# Binding a helical face of 6-phospho-3-hexuloisomerase with a small helical binder

## How the starting design sits

The target is 6-phospho-3-hexuloisomerase from Bacillaceae, a sugar-phosphate isomerase, and the binder is a 64-residue minibinder. Everything below, structures and binding outcomes alike, is computed from modelled complexes of the two; none of it is measured.

Target sequence: MNDITDRIISEITSVTEKTLELNDFDELVGFVSSAERLFIAGEGRSGLVGKMIAMRLMHAGYHVYVIGETITPSITENDLLIVLSGSGTTKNLVEMAKTTSKSNAKIVSFTTNADSEIANLSHITVRVPAATKHRRKDEPETIQPLGNQFDQSLHIILDAFIIYLASNTENKDQKSWKDRHANLE

Starting binder sequence: SAPMTEAEFERAQERFLRRMAEIRASGDPDSDEQKAARRRALARLIRAMIRFLASNLFDDDDDQ

Backbone model:
Amino acid sequence: MNDITDRIISEITSVTEKTLELNDFDELVGFVSSAERLFIAGEGRSGLVGKMIAMRLMHAGYHVYVIGETITPSITENDLLIVLSGSGTTKNLVEMAKTTSKSNAKIVSFTTNADSEIANLSHITVRVPAATKHRRKDEPETIQPLGNQFDQSLHIILDAFIIYLASNTENKDQKSWKDRHANLE
Amino acid sequence: SAPMTEAEFERAQERFLRRMAEIRASGDPDSDEQKAARRRALARLIRAMIRFLASNLFDDDDDQ
Repeated sequence: MNDITDRIISEITSVTEKTLELNDFDELVGFVSSAERLFIAGEGRSGLVGKMIAMRLMHAGYHVYVIGETITPSITENDLLIVLSGSGTTKNLVEMAKTTSKSNAKIVSFTTNADSEIANLSHITVRVPAATKHRRKDEPETIQPLGNQFDQSLHIILDAFIIYLASNTENKDQKSWKDRHANLE
Repeated sequence: SAPMTEAEFERAQERFLRRMAEIRASGDPDSDEQKAARRRALARLIRAMIRFLASNLFDDDDDQ
């Protein structure tokens, strides 16, 4: 069992280090900070990661919605869609990106495939060079099933990015984050 | 690698925030040196985060 967990940790470490080398996170800070509202979209396990990071973005002082929830309004030109898709080809997420583009809103995607349809619709593509369920030839090796390596790496990258984002804003202290956390749980 | 407590991870976050403030005070934010320094600080934070999660997610003790 320890060999399995050590291998998983090594995989995530390698993917996240490459993610930092491949992408300009300062440009991403600019897009997130200038948006009036953030809209988070993802399916399956990536959608669950999306819900977790939406809570942290709210703690950090951002106005954020998760696509498909009861109170989620229509996206408009001053908003940012953040799309989480390992393949970059998830059908429903492609359609959301197309609708967002027609509304003149901005799109950021997190994906393994910078040439995917979702990436081509995005203003910023954050490449997360992880294995997906497709096991394409240029994907890294993994002992994990399906897209687990992608979803784990995505979660770590997004949690770290939110701390990075907070270091560039006035809402970076732990007390203000705790004050915004739900008190009826 | 060594396990990491919640308190140790909180200190790692505080060190990251202090380091980011030092980098911002030291020069041109658009320079290659500043960009590389910020990326290295973020990489250190990510390594600490992975160690912290490994200490709590894969532990067979279930937080006993």

The binder lays two helices against target helices. Helix 1 uses F16, L17 and M20 against the target's I163, Y164 and S167, and the side chain of R24 hydrogen-bonds to the backbone of S167. Helix 2 carries a greasy stripe: L42 and I46 meet target L20 and A160, M49 meets I156, D159 and A160, and I50 meets I9, T13 and I156. L53 also reaches I156. Around that stripe sit charges, with binder R38 paired to target D26 and binder R47 to target E17. Near the end, F58 touches target T5 and I9.

Each trial below changes the template, meaning the best design so far.

## Helix 1 beside Y164 and S167

Trial 1 is M20W. It is through this replacement that the binder is modified, and its predicted affinity for the target falls a long way. In the template, M20 lies against target Y164 and S167. The model cannot place W20 reliably, so no contact can be credited to it. Tryptophan is much bulkier than methionine, and a likely reading is that this spot has no room for it. The template is unchanged.

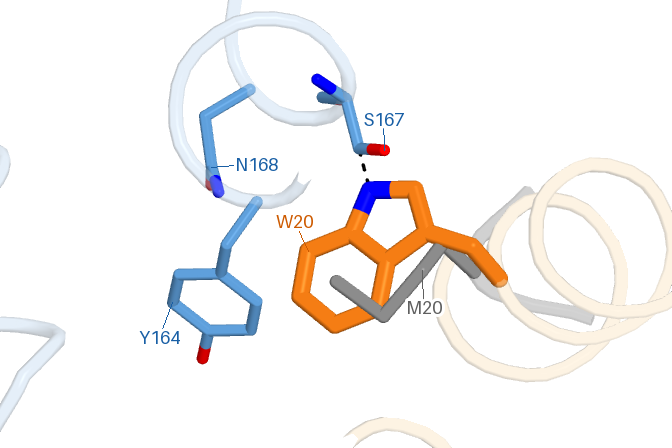
M20W, with target residues Y164, S167 and N168; the old side chain is gray, the new one orange and the target's residues blue. Here and below, any dashes link polar atoms that lie close in one sampled model; some don't hold up in repeat predictions, and the text doesn't count them.

## The greasy stripe of helix 2

Trial 2 is I46T/R47K/M49H. Per the model, the trio probably lowers affinity for the target, and by a large margin. T46 keeps L20 but loses A160, K47 has only a glancing contact with E17 where R47 had a salt bridge, and H49 keeps D159 but loses I156 and A160. Binder Q13 also lets go of I163. Swapping greasy side chains for smaller or more polar ones probably hurts, though the trial cannot say which replacement matters most. The template stays as it was.

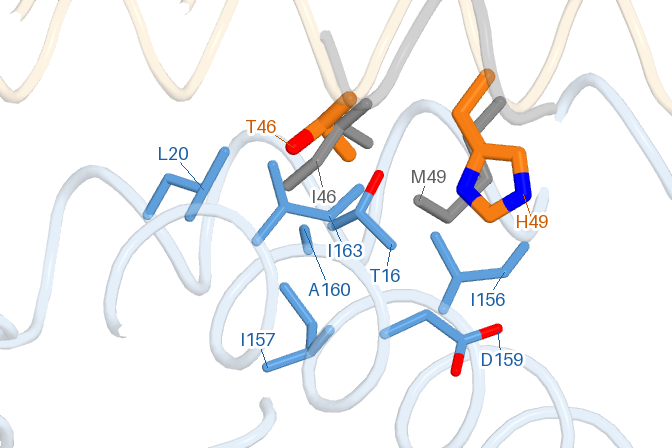
I46T and M49H, with target residues T16, L20, I156, I157, D159, A160 and I163.

Trial 3 is L17V/L42F/I50K. Curator note: with these three in place, the binder plausibly binds the target much worse. L17 touches S167, L42 touches L20, A160 and Y164, and I50 touches I9, T13 and I156, but none of the three new side chains is placed with confidence. Lysine's charge among greasy neighbors is a natural suspect, yet the blame cannot be divided, and L42F is not condemned by this result. The template is kept.

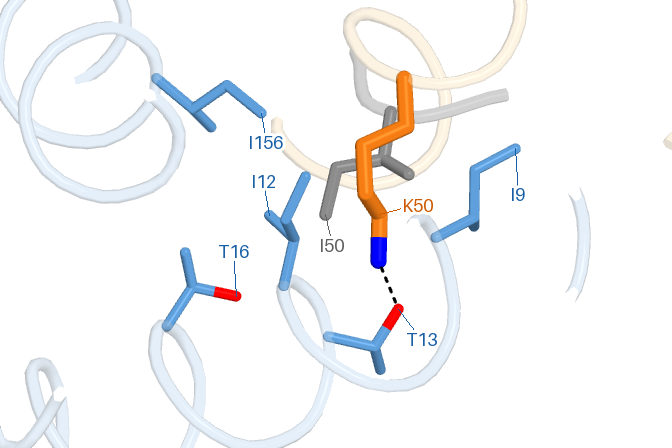
I50K, with target residues I9, I12, T13, T16 and I156.

Trial 4 is I46Y. Introduce it and what you get is a large predicted decline in binding. I46 rests on target L20 and A160; Y46 has no position the model trusts. Tyrosine is larger than isoleucine and carries a hydroxyl, so size or polarity may be at fault. The template does not change.

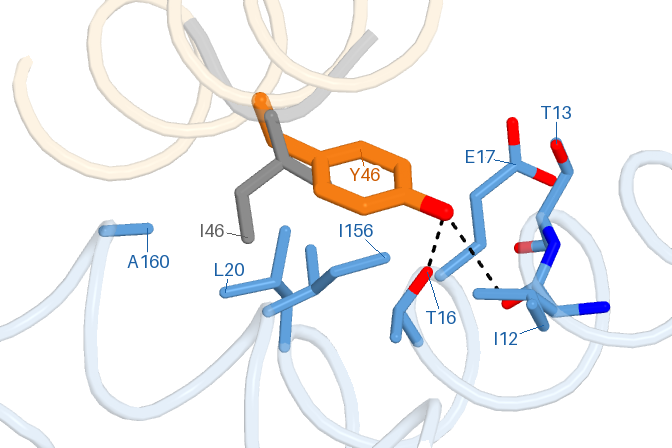
I46Y, with target residues I12, T13, T16, E17, L20, I156 and A160.

Trial 5 is I50V. It is through this replacement that the binder is modified, and its predicted affinity for the target falls. I50 spans I9, T13 and I156, while V50 holds only I9, and neighboring M49 loses its own contact with I156. Valine is one carbon shorter, which probably leaves it too small to cover the same ground. The template remains in place.

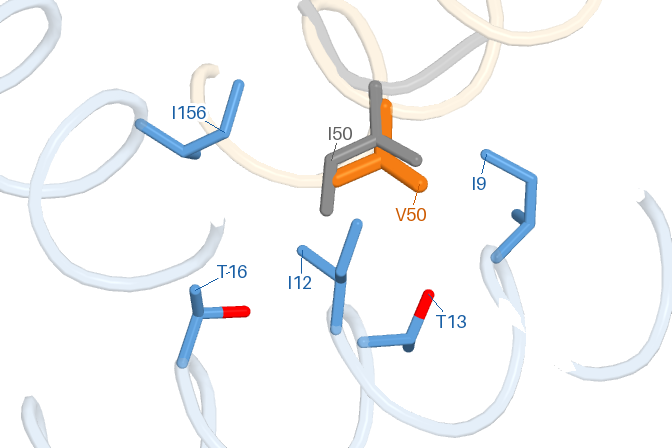
I50V, with target residues I9, I12, T13, T16 and I156.

Trial 6 is I46N. Per the model, it probably lowers affinity for the target. N46 gains a hydrogen bond to target T16 and keeps L20, but gives up A160. Elsewhere, binder L42 picks up F25 while R47 loses its salt bridge with E17. The new hydrogen bond apparently does not repay the lost greasy surface. The template stands.

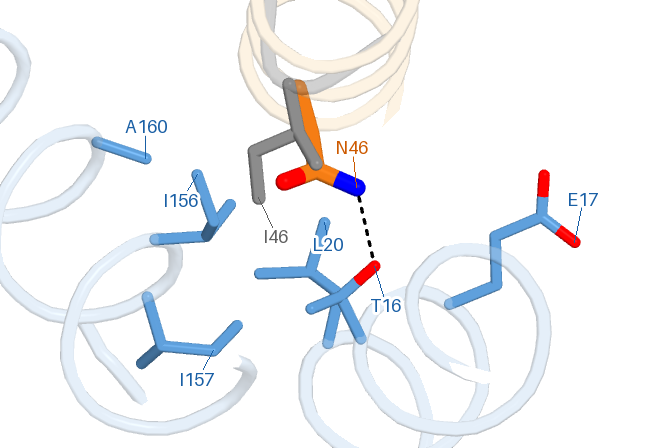
I46N, with target residues T16, E17, L20, I156, I157 and A160.

## Position 17 and its neighbors across the interface

Trial 7 is L17F. Curator note: with it in place, the binder plausibly binds the target better. L17 touches only S167, whereas F17 reaches I163, A166, S167 and Q174. Two contacts go missing elsewhere, Q13 with I163 and M49 with I156. The larger aromatic side chain probably covers more of the target than leucine can. L17F is carried forward, and the template now has F17.

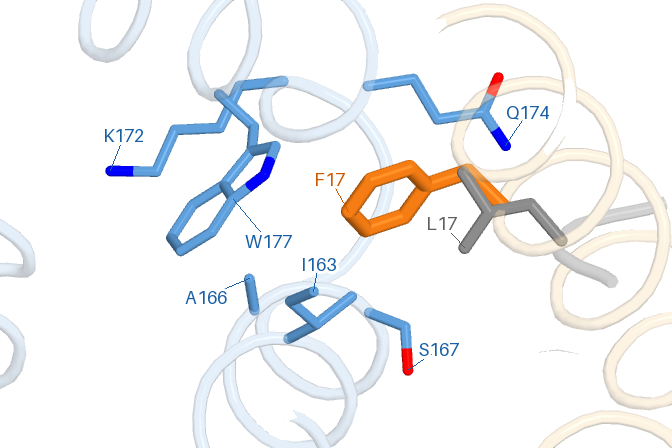
L17F, with target residues I163, A166, S167, K172, Q174 and W177.

Trial 8 is M49Q. Introduce it and what you get is a predicted decline in binding. M49 sits on D159 and A160 in this template; Q49 keeps A160 only, although binder I50 gains I9. Glutamine is similar in length to methionine but polar, so the likely cost is burying an amide where a greasy side chain fits. The template keeps M49.

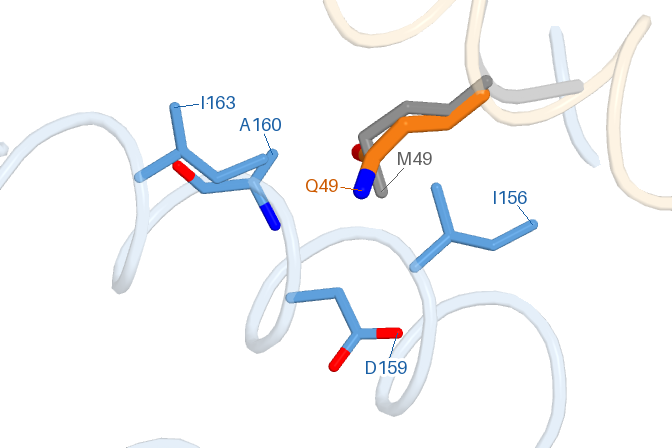
M49Q, with target residues I156, D159, A160 and I163.

Trial 9 is E10I/Q13E/I50V. It is through this set that the binder is modified, and its predicted affinity for the target falls. Position 10 has no steady contact before or after. Q13 only grazes I163 and W177, and E13 only grazes I163 and H181. V50 touches I9 but gives up T13 and I156. The shorter side chain at 50 is a plausible contributor, as I50V also does worse alone on the earlier template, but the other two are not cleared. The template is unchanged.

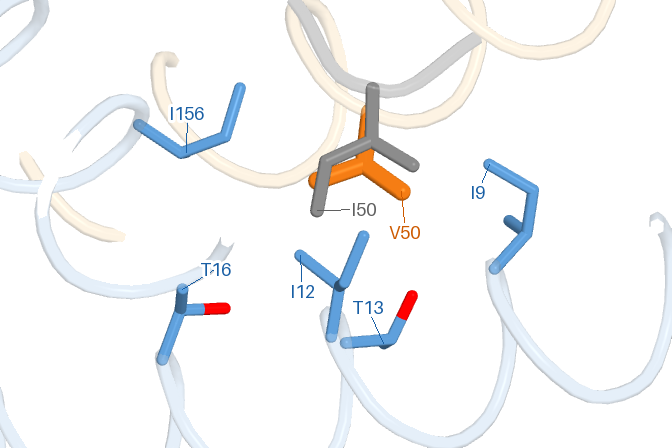
I50V, with target residues I9, I12, T13, T16 and I156.

Trial 10 is F16M. Per the model, it probably lowers affinity for the target. F16 covers I163, Y164 and S167, while M16 holds Y164 alone, and neighboring F17 loses I163. There are gains elsewhere: Q13 meets I163, L42 meets F25 and L45 meets A160. These evidently do not make up for the loss of the aromatic ring at 16. The template keeps F16.

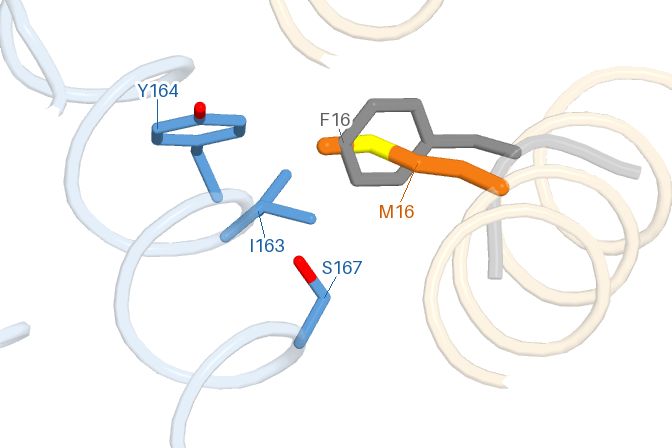
F16M, with target residues I163, Y164 and S167.

Trial 11 is F17I. Curator note: with it in place, the binder plausibly binds the target worse. F17's contacts with I163, A166, S167 and Q174 all vanish, leaving I17 just a brush against K172. F16 also loses S167, while R24 gains a hydrogen bond to N168. Isoleucine is greasy too, so what seems to be missing is the reach of the ring. The template keeps F17.

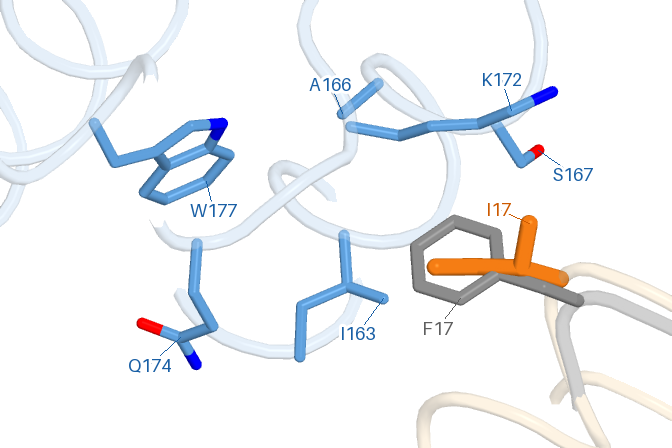
F17I, with target residues I163, A166, S167, K172, Q174 and W177.

Trial 12 is A21S/R39I/L42S. Introduce the three and what you get is a predicted decline in binding. S42 retains L20 but loses A160 and Y164, I39 has only a marginal hold on L20 where R39 rests on it, and S21 merely grazes K172. Helix 1 gains some contacts: Q13 with I163, F17 with K172, and R24 with S167 by hydrogen bond. Serine is small and polar, so L42S is a reasonable suspect, but nothing here isolates it. The template stays put.

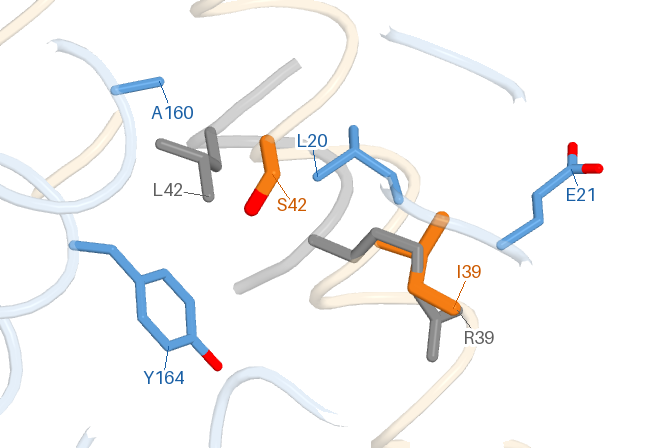
L42S and R39I, with target residues L20, E21, A160 and Y164.

## Charge and polarity at the core

Trial 13 is I50R. It is through this replacement that the binder is modified, and its predicted affinity for the target falls a long way. On paper R50 looks busy: it touches I12 and T13, hydrogen-bonds to T13 and T16, and forms a salt bridge with E17, while L42 gains F25. Only I156 is lost from I50's contacts. The contact list therefore does not explain the result; the cost of burying a charge is one possible reason. The template keeps I50.

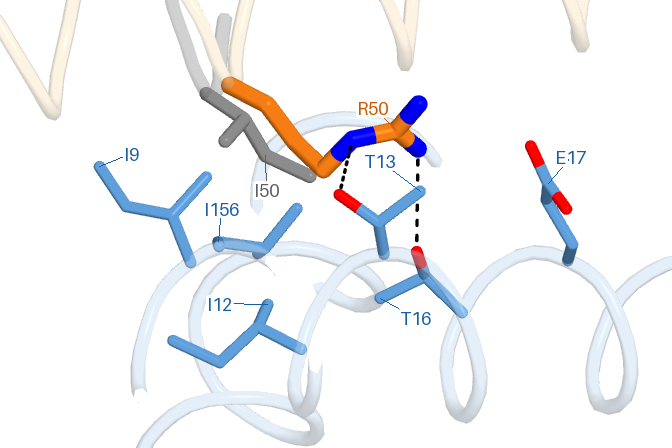
I50R, with target residues I9, I12, T13, T16, E17 and I156.

Trial 14 is P3R/F17Q/M49Q. Per the model, the set probably lowers affinity for the target by a large margin. R3, like P3, has no steady contact. Q17 holds S167 and K172 but gives up I163, A166 and Q174, and Q49 has only fleeting contacts. M49Q is already unfavorable alone on this template, and a polar side chain at 17 probably adds to the damage, though its share is not isolated. The template is unchanged.

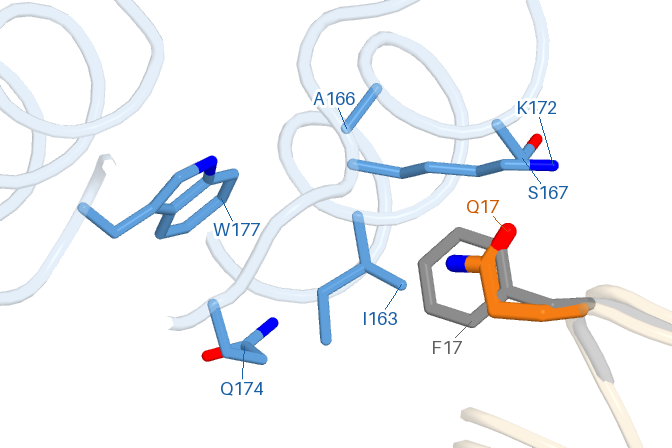
F17Q, with target residues I163, A166, S167, K172, Q174 and W177.

Trial 15 is F17H/R47L/M49R. Curator note: with these in place, the binder plausibly binds the target much worse. H17 is left with S167 and K172, L47 swaps a slight contact with E17 for a slight one with T13, and R49 pairs with D159 but leaves A160. F9 and Q13 both gain I163, and L42 gains F25. Replacing two greasy side chains with more polar ones probably outweighs the new salt bridge, but the three effects cannot be separated. The template holds.

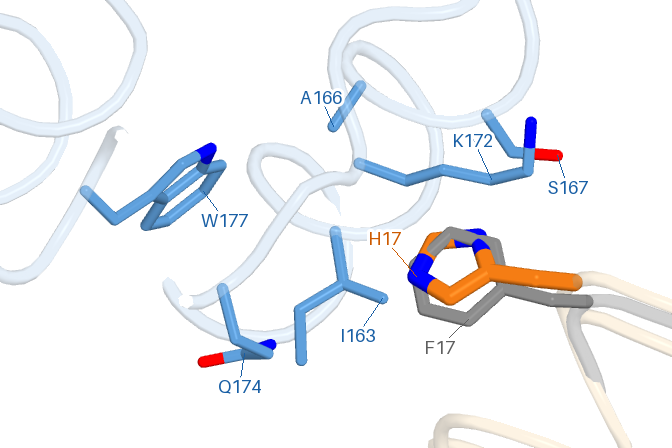
F17H, with target residues I163, A166, S167, K172, Q174 and W177.

Trial 16 is I46L. Introduce it and what you get is no real shift in predicted binding. L46 keeps L20 and trades A160 for T16. Leucine and isoleucine are equally greasy and the same size, which probably explains the near tie. The replacement is not carried forward, so the template keeps I46.

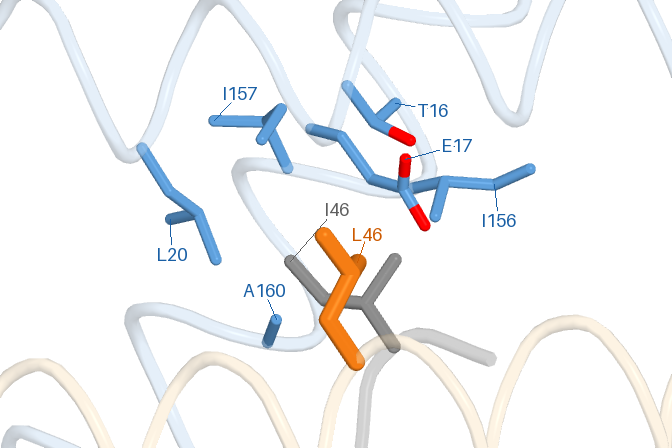
I46L, with target residues T16, E17, L20, I156, I157 and A160.

## The far end of helix 1

Trial 17 is R24Y. It is through this replacement that the binder is modified, and its predicted affinity for the target rises. R24 hydrogen-bonds to the backbone of S167 and lies along E170. Y24 leaves both, hydrogen-bonds to N168 instead, and rests on N168, N171 and K172; I50 also gains I9. Tyrosine offers a flat ring plus a hydroxyl, which probably suits this polar patch. The new template carries F17 and Y24.

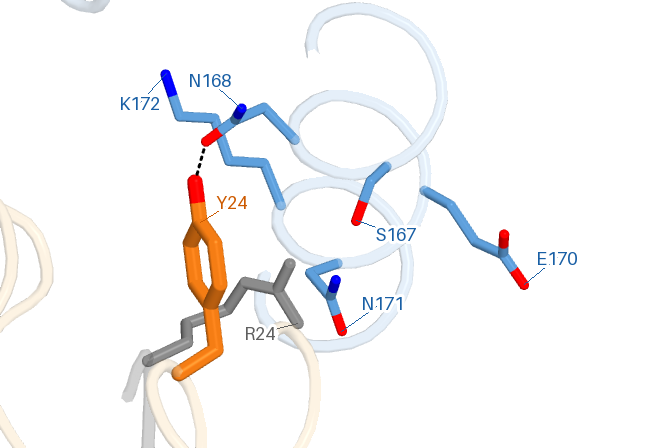
R24Y, with target residues S167, N168, E170, N171 and K172.

## Helix 2 from L20 to I156

Trial 18 is L42F/A43R/L53W. Per the model, the three together probably boost affinity for the target. F42 keeps L20, A160 and Y164 and adds F25 and F161. R43 gains a salt bridge with E17 and lies over L20, where A43 barely made contact. W53 keeps I156 and adds I12 and Q152. Elsewhere Q13 gains I163, L45 gains A160 and I50 swaps I9 for T16, while R38 loses its hydrogen bond to Y164. Larger side chains and one well-matched charge plausibly help, but the credit belongs to the set. All three are carried forward.

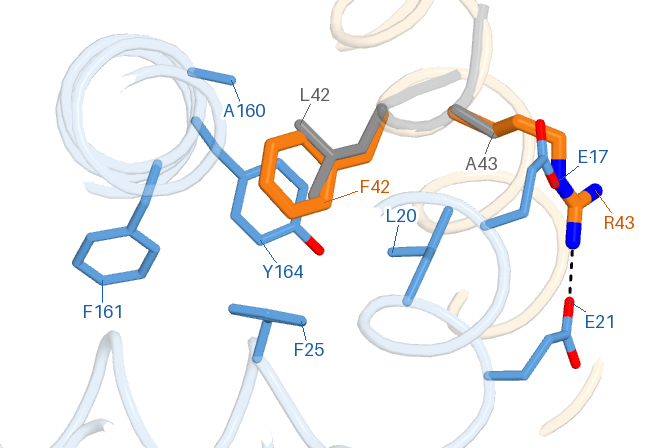
L42F and A43R, with target residues E17, L20, E21, F25, A160, F161 and Y164.

## The finished design

The best design overall is the one from trial 18, which differs from the start by L17F/R24Y/L42F/A43R/L53W. Its predicted binding is far better than the starting design's, and its modelled interface is confident.

Final binder sequence: SAPMTEAEFERAQERFFRRMAEIYASGDPDSDEQKAARRRAFRRLIRAMIRFWASNLFDDDDDQ

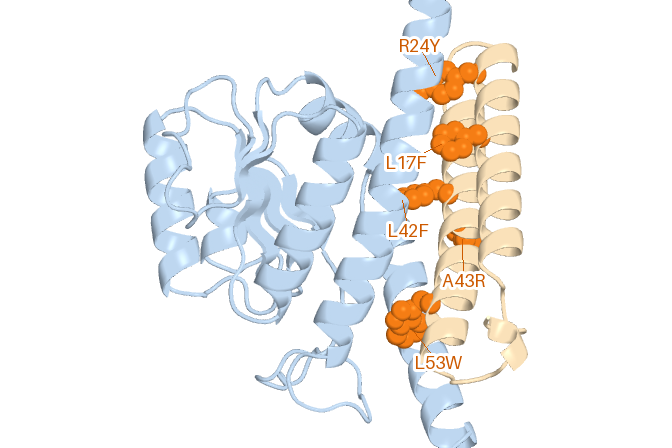
The whole final complex, target pale blue and binder pale orange, with the side chains that differ from the start as orange spheres.

## What this target wants from a binder

On helix 1, the predictions favor aromatic rings at 16 and 17, against the target's I163, Y164 and S167. Methionine at 16 and isoleucine at 17 both do worse alone; glutamine and histidine at 17 appear only in losing combinations. Position 20 favors methionine over tryptophan, so bigger is not always better. At 24, tyrosine beats arginine beside N168, N171 and K172.

On helix 2, positions 46, 49 and 50 form the core against L20, A160, I156 and T13. They favor mid-sized greasy side chains: isoleucine or leucine at 46, methionine at 49, and isoleucine at 50, where valine seems too short. Polar or charged replacements here go with predicted losses every time, even when they form new hydrogen bonds or salt bridges. Phenylalanine at 42 and tryptophan at 53 look promising, but they are tested only in company, and L42F also appears in a losing set.

Positive charge looks best kept to the rim, where R38 faces D26 and R43 and R47 face E17. That too is tentative, since R43 arrives with two other replacements and changes at 47 are never tried alone. The broad advice the predictions favor is to fill the greasy groove with side chains that fit, put rings where the target leaves room, and avoid buying a polar contact with a core position.